# Fitting a helical minibinder to glycine cleavage system H protein

An exposed protein surface that mixes nonpolar side chains with carboxylates poses a chemical problem: a binder must cover the greasy groups while leaving the charged ones with water or a polar partner. This site on bacterial glycine cleavage system H protein was such a surface. All structures and binding effects described here came from computation rather than experiment.

Target sequence: MYPENLKYTKTHEWLRVEGQKGYVGLSYYAQDQLGDIVFVELPEIGTEVTQGKAFGVVESVKAVSDCYAPVSGKVVERNENLETSPELINKDPYGEGWLIAIEMSDPSEVNNLLDVEAYKKHMEEEGHH

Starting binder: SRFSPEEVRMLAATYDARIRELGLDPATARELFGMLEEARRTGSREPFRDLFRRVRALRAAQQ

The predicted pose of the binder on its target:
């Protein structure tokens, strides 16, 4: 399931735009491939992030993965619940499993992201899984 | 809270491989494998979280 109102990255992050702010998380595909998430490392509020660069890390029982920023800006919110309940990323990837909110420095960068149809095509081409 | 026995087995195997991949000096490697043994024995989240943080810090230092 991939909400139509989101933008997606090729590295399987989603972005929900709310004015100048963008909420970021991992797509259903990302969490399904990773398996049960056990730890998360997120940047502190105030950290500058850059489109396409790593901002955080998630670890599952099987793998560790960087999370890449969908847009550039400043981290203004982080999901503190993931410290104790990282499984929210698996259980509710588009809701309670969100990671950070970015105050976007260049909202036009959203145009570089994939809509849902382009993202589904990307998953087909990458996945063969 | 604790990891299940299956989760402990999978995490421990993963960390064994990650530690070996770092190519650490013998003293540091012994320290990390000691942490891994404690994590394996207890199954507790905290020792695994400590290992998670330590391995990430060491990997970052190799850049």
């Amino acid at each position: 399931m991939y909400p139509e109102n989101l933008k997606y990255t090729k590295t399987h992050e989603w972005l929900r735009v709310e004015g100048q702010k963008g909420y970021v998380g991992l797509s259903y595909y990302a969490q399904d491939q990773l398996g049960d998430i056990v730890f998360v490392e997120l940047p502190e509020i105030g950290t500058e992030v850059t489109q396409g660069k790593a901002f955080g890390v998630v670890e599952s029982v099987k793998a560790v993965s960087d999370c890449y920023a969908p847009v550039s800006g400043k981290v203004v919110e982080r999901n503190e619940n993931l410290e104790t309940s990282p499984e929210l990323i698996n259980k509710d990837p588009y809701g309670e499993g969100w990671l950070i909110a970015i105050e976007m420095s260049d909202p036009s960068e959203v145009n570089n992201l994939l809509d849902v149809e382009a993202y589904k095509k990307h998953m087909e081409e990458e996945g063969h899984h | 809270s604790r990891f299940s026995p299956e989760e402990v087995r999978m995490l421990a195997a993963t960390y064994d491989a990650r530690i070996r991949e770092l190519g650490l000096d013998p003293a540091t490697a012994r320290e990390l494998f000691g942490m891994l043994e404690e994590a394996r024995r207890t199954g507790s989240r905290e020792p695994f979280r400590d290992l998670f943080r330590r391995v990430r810090a060491l990997r970052a230092a190799q850049q």

The binder's first helix lay against target E59, V61 and V64, and its third against target V38, F39, E41, V57 and E83. Each candidate was made from, and compared with, the best design so far, called the reference. Residues belong to the binder unless marked as the target's.

## E to H at position 7, R to Q at 49, R to V at 53, R to Y at 56

Together, these replacements were predicted to weaken binding. R49 and R53 had formed salt bridges with target E83, and R56 with target E41, while E7 had sat near the like charge of target D36. The candidate could not be placed reliably. Losing the bridges may have mattered, but no single replacement could be blamed.

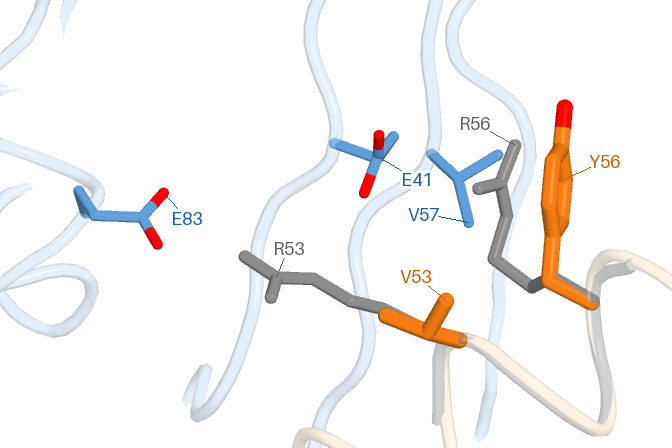
R to Y at 56 and R to V at 53 are overlaid on the reference pose, with old side chains gray, new ones orange, and target E41, V57 and E83 blue. Here and below, any dashes link polar atoms that lie close in one sampled model; only those that persist from model to model count as bonds in the text.

## L to H at position 11

Histidine here was predicted to impair binding. L11, in the first helix, had rested against target V61, and the candidate had no dependable bound arrangement. A polar ring probably suited that nonpolar neighbor less well.

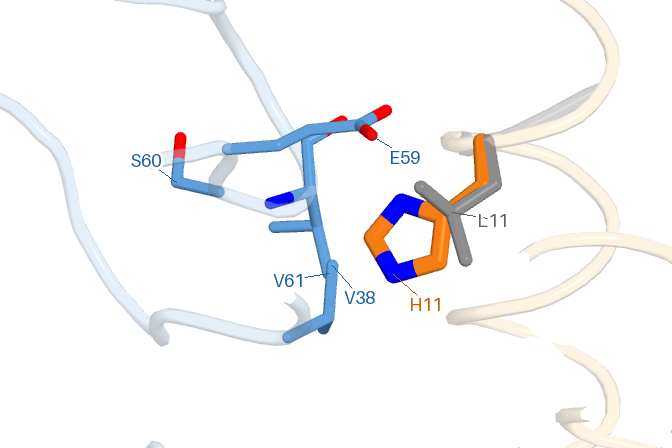
L to H at 11 is overlaid on the reference pose near target V38, E59, S60 and V61.

## R to L at position 18

This replacement was predicted to be harmless, though it was not retained. Leucine preserved the first helix's contact with target V64 but lost the salt bridge to target E59. A new bridge between R53 and target E41 may have compensated.

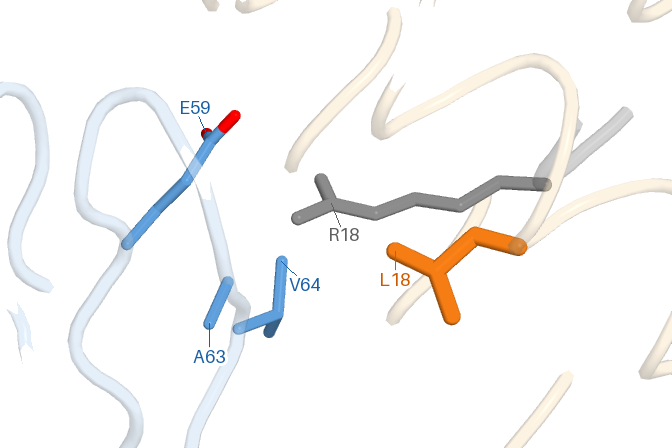
R to L at 18 appears beside target E59, A63 and V64.

## R to N at position 56

Asparagine was predicted to strengthen binding greatly, and this candidate became the reference. In the third helix, R56 had touched target V57 and formed a salt bridge with target E41; N56 kept only the valine contact.

Elsewhere, R59 gained a bridge to target D66, and E7 no longer lay close to target D36. T14 lost its hydrogen bond to the backbone of target V61, and R18 its bridge to target E59. The shorter side chain may have let the binder settle into a fit worth more than the lost bonds.

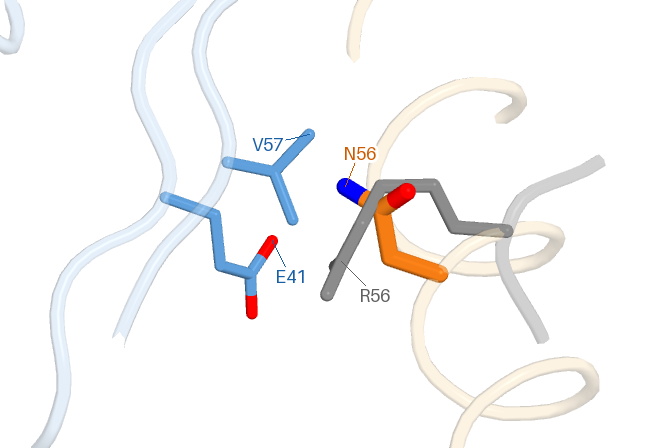
R to N at 56 is shown with target E41 and V57.

## E to H at position 7

On its own, this replacement was predicted to be very harmful. In the new reference, E7 in the first helix leaned on target V61; with histidine, the binder's placement became uncertain. The ring may have fitted worse than glutamate's flexible chain.

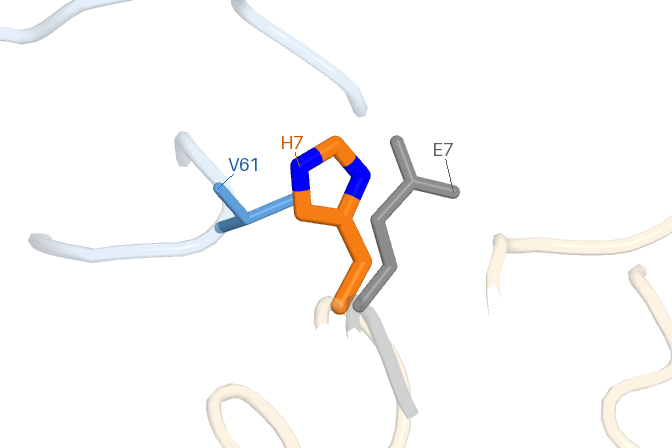
E to H at 7 is overlaid on the reference pose beside target V61.

## A to S at position 12

Serine was predicted to leave binding about the same and was not adopted. Neither residue made steady contact with the target from this first-helix position, so the added hydroxyl apparently had little to offer.

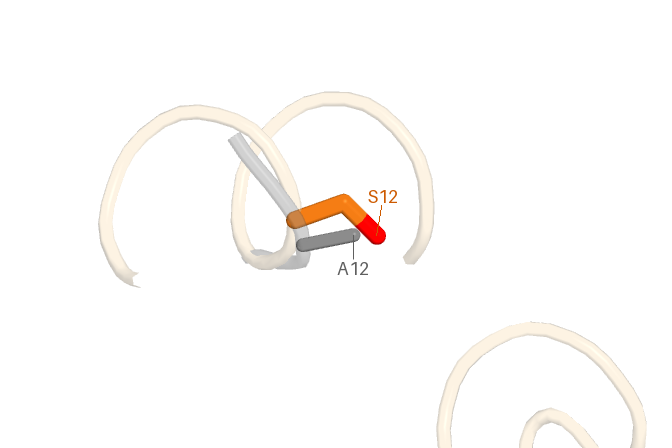
A to S at 12 is shown with no target residue close enough to draw.

## D to P at position 25

Proline was predicted to be harmless, and the reference stood. This loop position had no lasting target contact before or after, which probably explained its tolerance of a stiffer, uncharged residue.

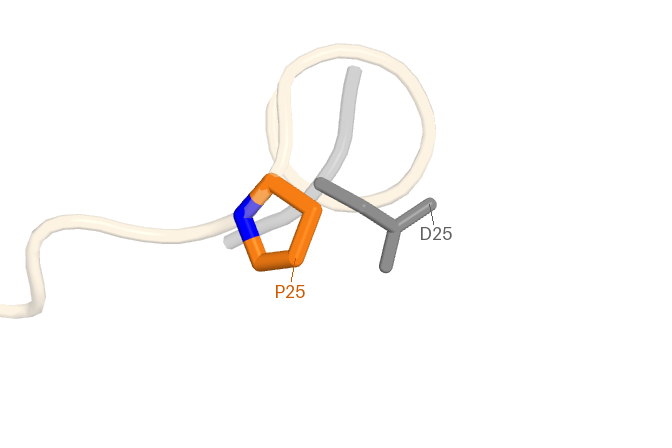
D to P at 25 appears without any nearby target residue.

## E to W at position 7, R to A at 18, F to R at 48, F to I at 52

This combination was predicted to impair binding severely. E7 had touched target V61, and R18 target V64. Both third-helix phenylalanines had met target F39, with F52 also covering target V40, E41, V57 and E59. No reliable complex emerged. Removing both rings was a plausible cause, although the effects were entangled.

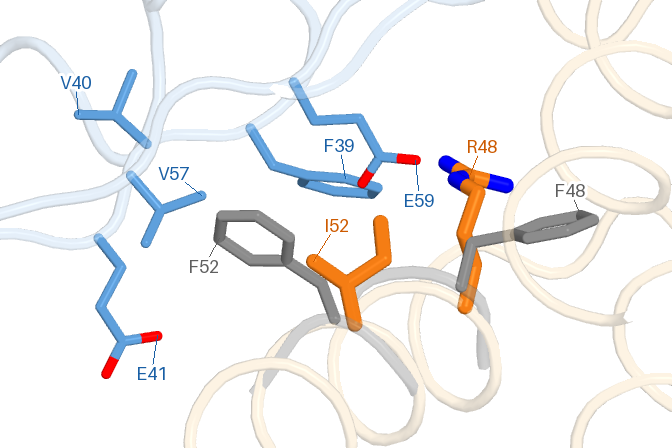
F to I at 52 and F to R at 48 are overlaid on the reference pose near target F39, V40, E41, V57 and E59.

## F to I at position 52

Isoleucine alone was predicted to weaken binding greatly. F52 had spread across the target's strands, and without it the binder could not be positioned with confidence. A compact, branched side chain probably could not cover the same surface as a flat ring.

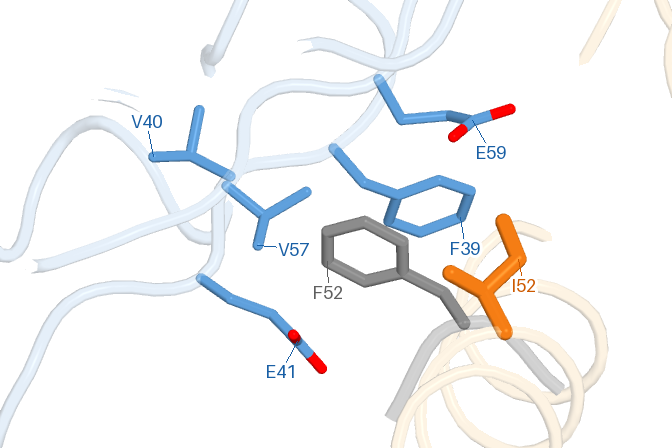
F to I at 52 is shown with target F39, V40, E41, V57 and E59.

## F to Y at position 3

Tyrosine was predicted to be very harmful. F3 had reached from the opening loop to target V38 and F39, whereas the candidate's contacts were uncertain. The extra hydroxyl may have crowded this nonpolar patch or lacked a hydrogen-bond partner there.

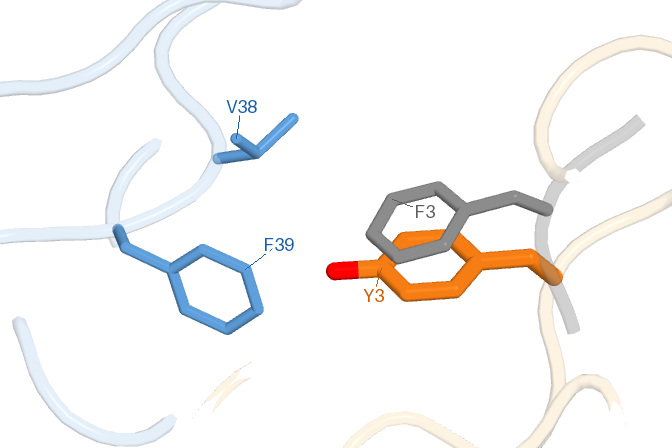
F to Y at 3 appears beside target V38 and F39.

## M to L at position 10, L to M at 11, T to F at 14, F to M at 48

These replacements were predicted to impair binding sharply. M10 had lain against target V61 and K62, but L10 only grazed the valine. M11 and M48 preserved contacts with target V61 and F39, respectively. F14 reached target A63 and V64, whereas T14 had merely brushed target E59 and V61. These mixed changes did not clearly explain so large a decline.

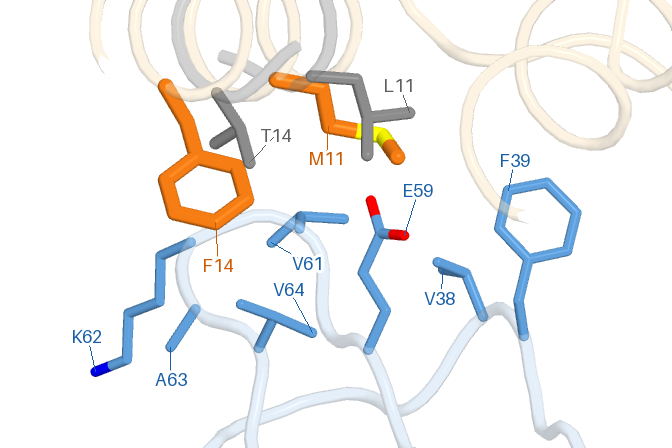
L to M at 11 and T to F at 14 are shown with target V38, F39, E59 and V61 through V64.

## F to M at position 52

Methionine was predicted to weaken binding greatly. The broad contact of F52 with the target's strands gave way to an uncertain placement. Taken with isoleucine, this suggested that the position needed the ring's shape as well as its nonpolar character.

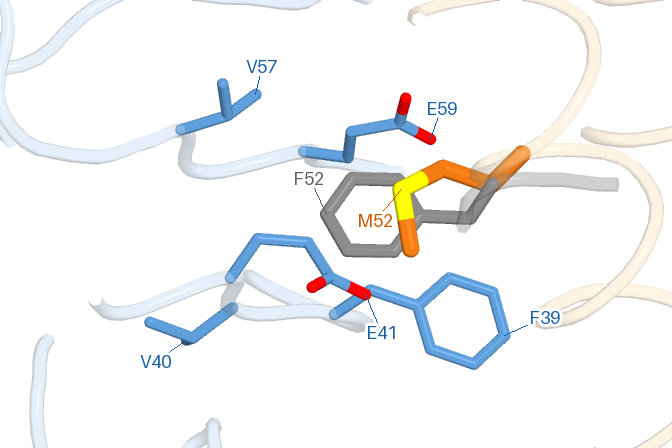
F to M at 52 appears with target F39, V40, E41, V57 and E59.

## T to V at position 14

Valine was predicted to be harmless, leaving the reference unchanged. Exchanging a hydroxyl for a methyl traded faint contacts with target E59 and V61 for packing against target K62, apparently too little to matter alone.

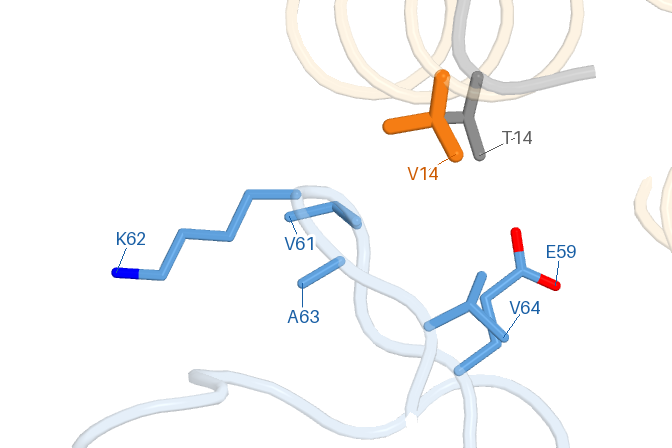
T to V at 14 is shown near target E59 and V61 through V64.

## L to M at position 11, R to I at 45, F to L at 48, R to H at 59

This set was predicted to be very harmful. L11 had touched target V61 and F48 target F39, while R45 had hydrogen-bonded to the backbone of target V38 and R59 had paired with target D66. With no trustworthy bound structure, packing and polar losses could not be told apart.

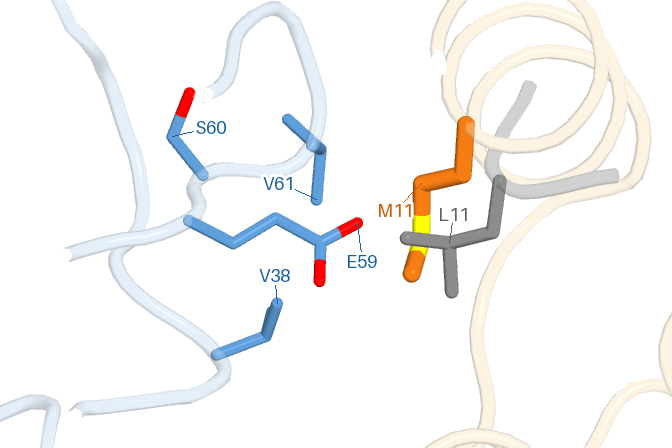
L to M at 11 appears beside target V38, E59, S60 and V61.

## M to Q at position 10, T to V at 14, A to T at 29, P to V at 47

Together these were predicted to improve binding, and all four entered the reference. Q10 kept methionine's contact with target V61 but not with target K62, which V14 now met. L11 gained contact with target E59. Positions 29 and 47, in the second and third helices, had no steady target contact before or after. Valine at 14 had been neutral alone, and the gain could not be assigned to any one replacement.

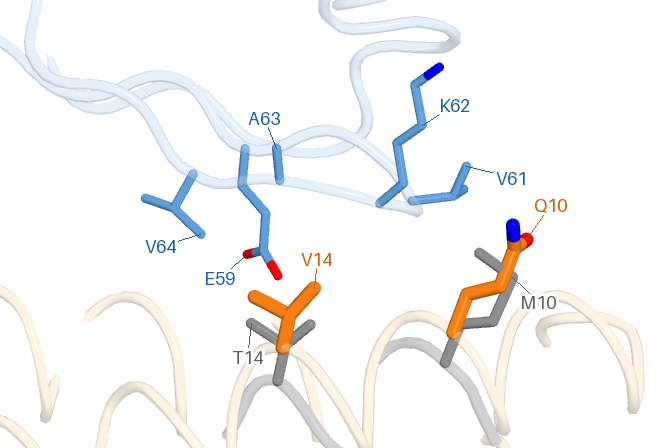
T to V at 14 and M to Q at 10 are shown with target E59 and V61 through V64.

## R to L at position 45

Leucine was predicted to weaken binding. Like arginine, it lay against target F39 from the third helix, but it could not donate the hydrogen bond to the backbone of target V38. That missing bond was the likely cost.

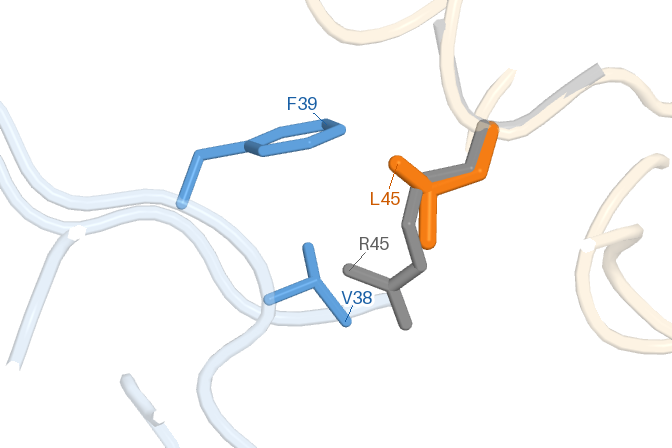
R to L at 45 appears with target V38 and F39.

## Y to Q at position 15

Glutamine was predicted to be helpful and was carried forward. It kept tyrosine's hydrogen bond to target E59 without the accompanying packing, and V14 gained contact with target A63. A slimmer donor may have let the first helix sit more comfortably.

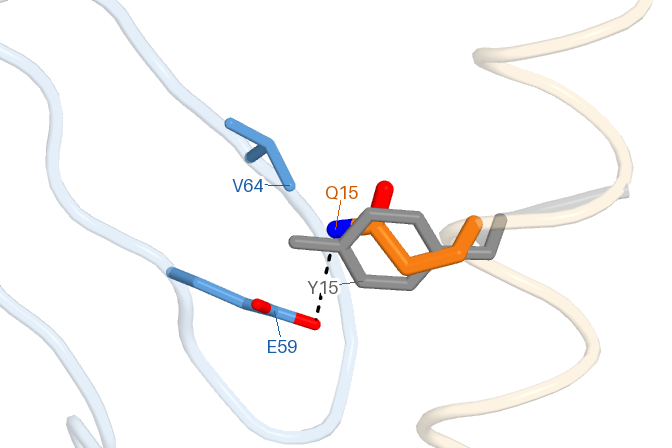
Y to Q at 15 is shown beside target E59 and V64.

## Q to F at position 10, L to M at 11, F to I at 52, R to Y at 59

These replacements were predicted to impair binding severely. Q10 had met target V61, L11 target E59, and R59 target D66, while the reach of F52 now included target V58. The candidate's placement was unreliable. Isoleucine at 52, damaging alone earlier, was the leading suspect.

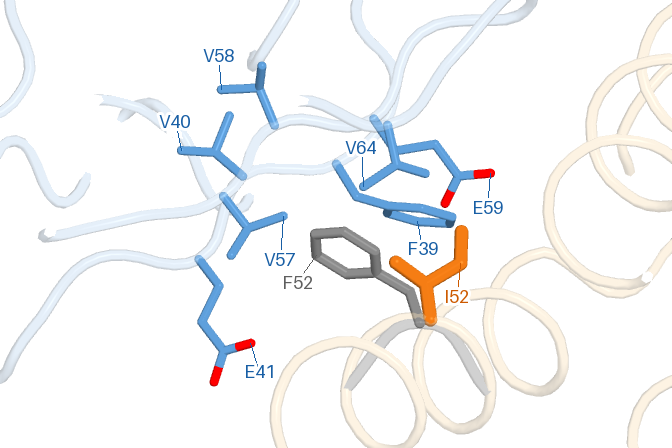
F to I at 52 is overlaid on the reference pose near target F39 through E41, V57 through E59, and V64.

## The resulting design

The best design was the candidate that introduced Q15. It also carried Q10, V14, T29, V47 and N56, and was predicted to bind far better than the start.

Final binder: SRFSPEEVRQLAAVQDARIRELGLDPATTRELFGMLEEARRTGSREVFRDLFRRVNALRAAQQ

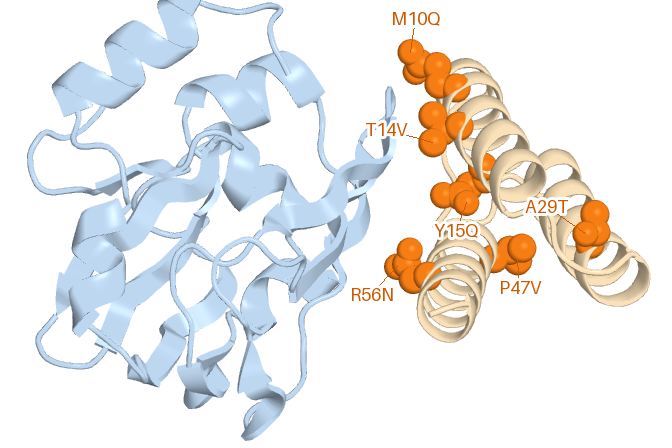
The whole complex shows the target in pale blue and the binder in pale orange, with replaced side chains as orange spheres.

## What the target wanted

The predictions favored a nonpolar center built from phenylalanines: F52 across the target's strands, F3 against target V38 and F39, and F48, never replaced alone, against target F39. Leucine at 11 and glutamate at 7 were both preferred to histidine.

Around that center, they favored hydrogen-bond donors: R45 for the backbone of target V38, and the modest amides Q15 and N56 for target E59 and E41. R49 and R53 paired with target E83, and R59 with target D66, although their individual worth was untested. Some salt bridges, those from positions 18 and 56, appeared dispensable.

The predictions argued against a nonaromatic side chain at 52, a hydroxyl on the ring at 3, and a purely nonpolar residue at 45.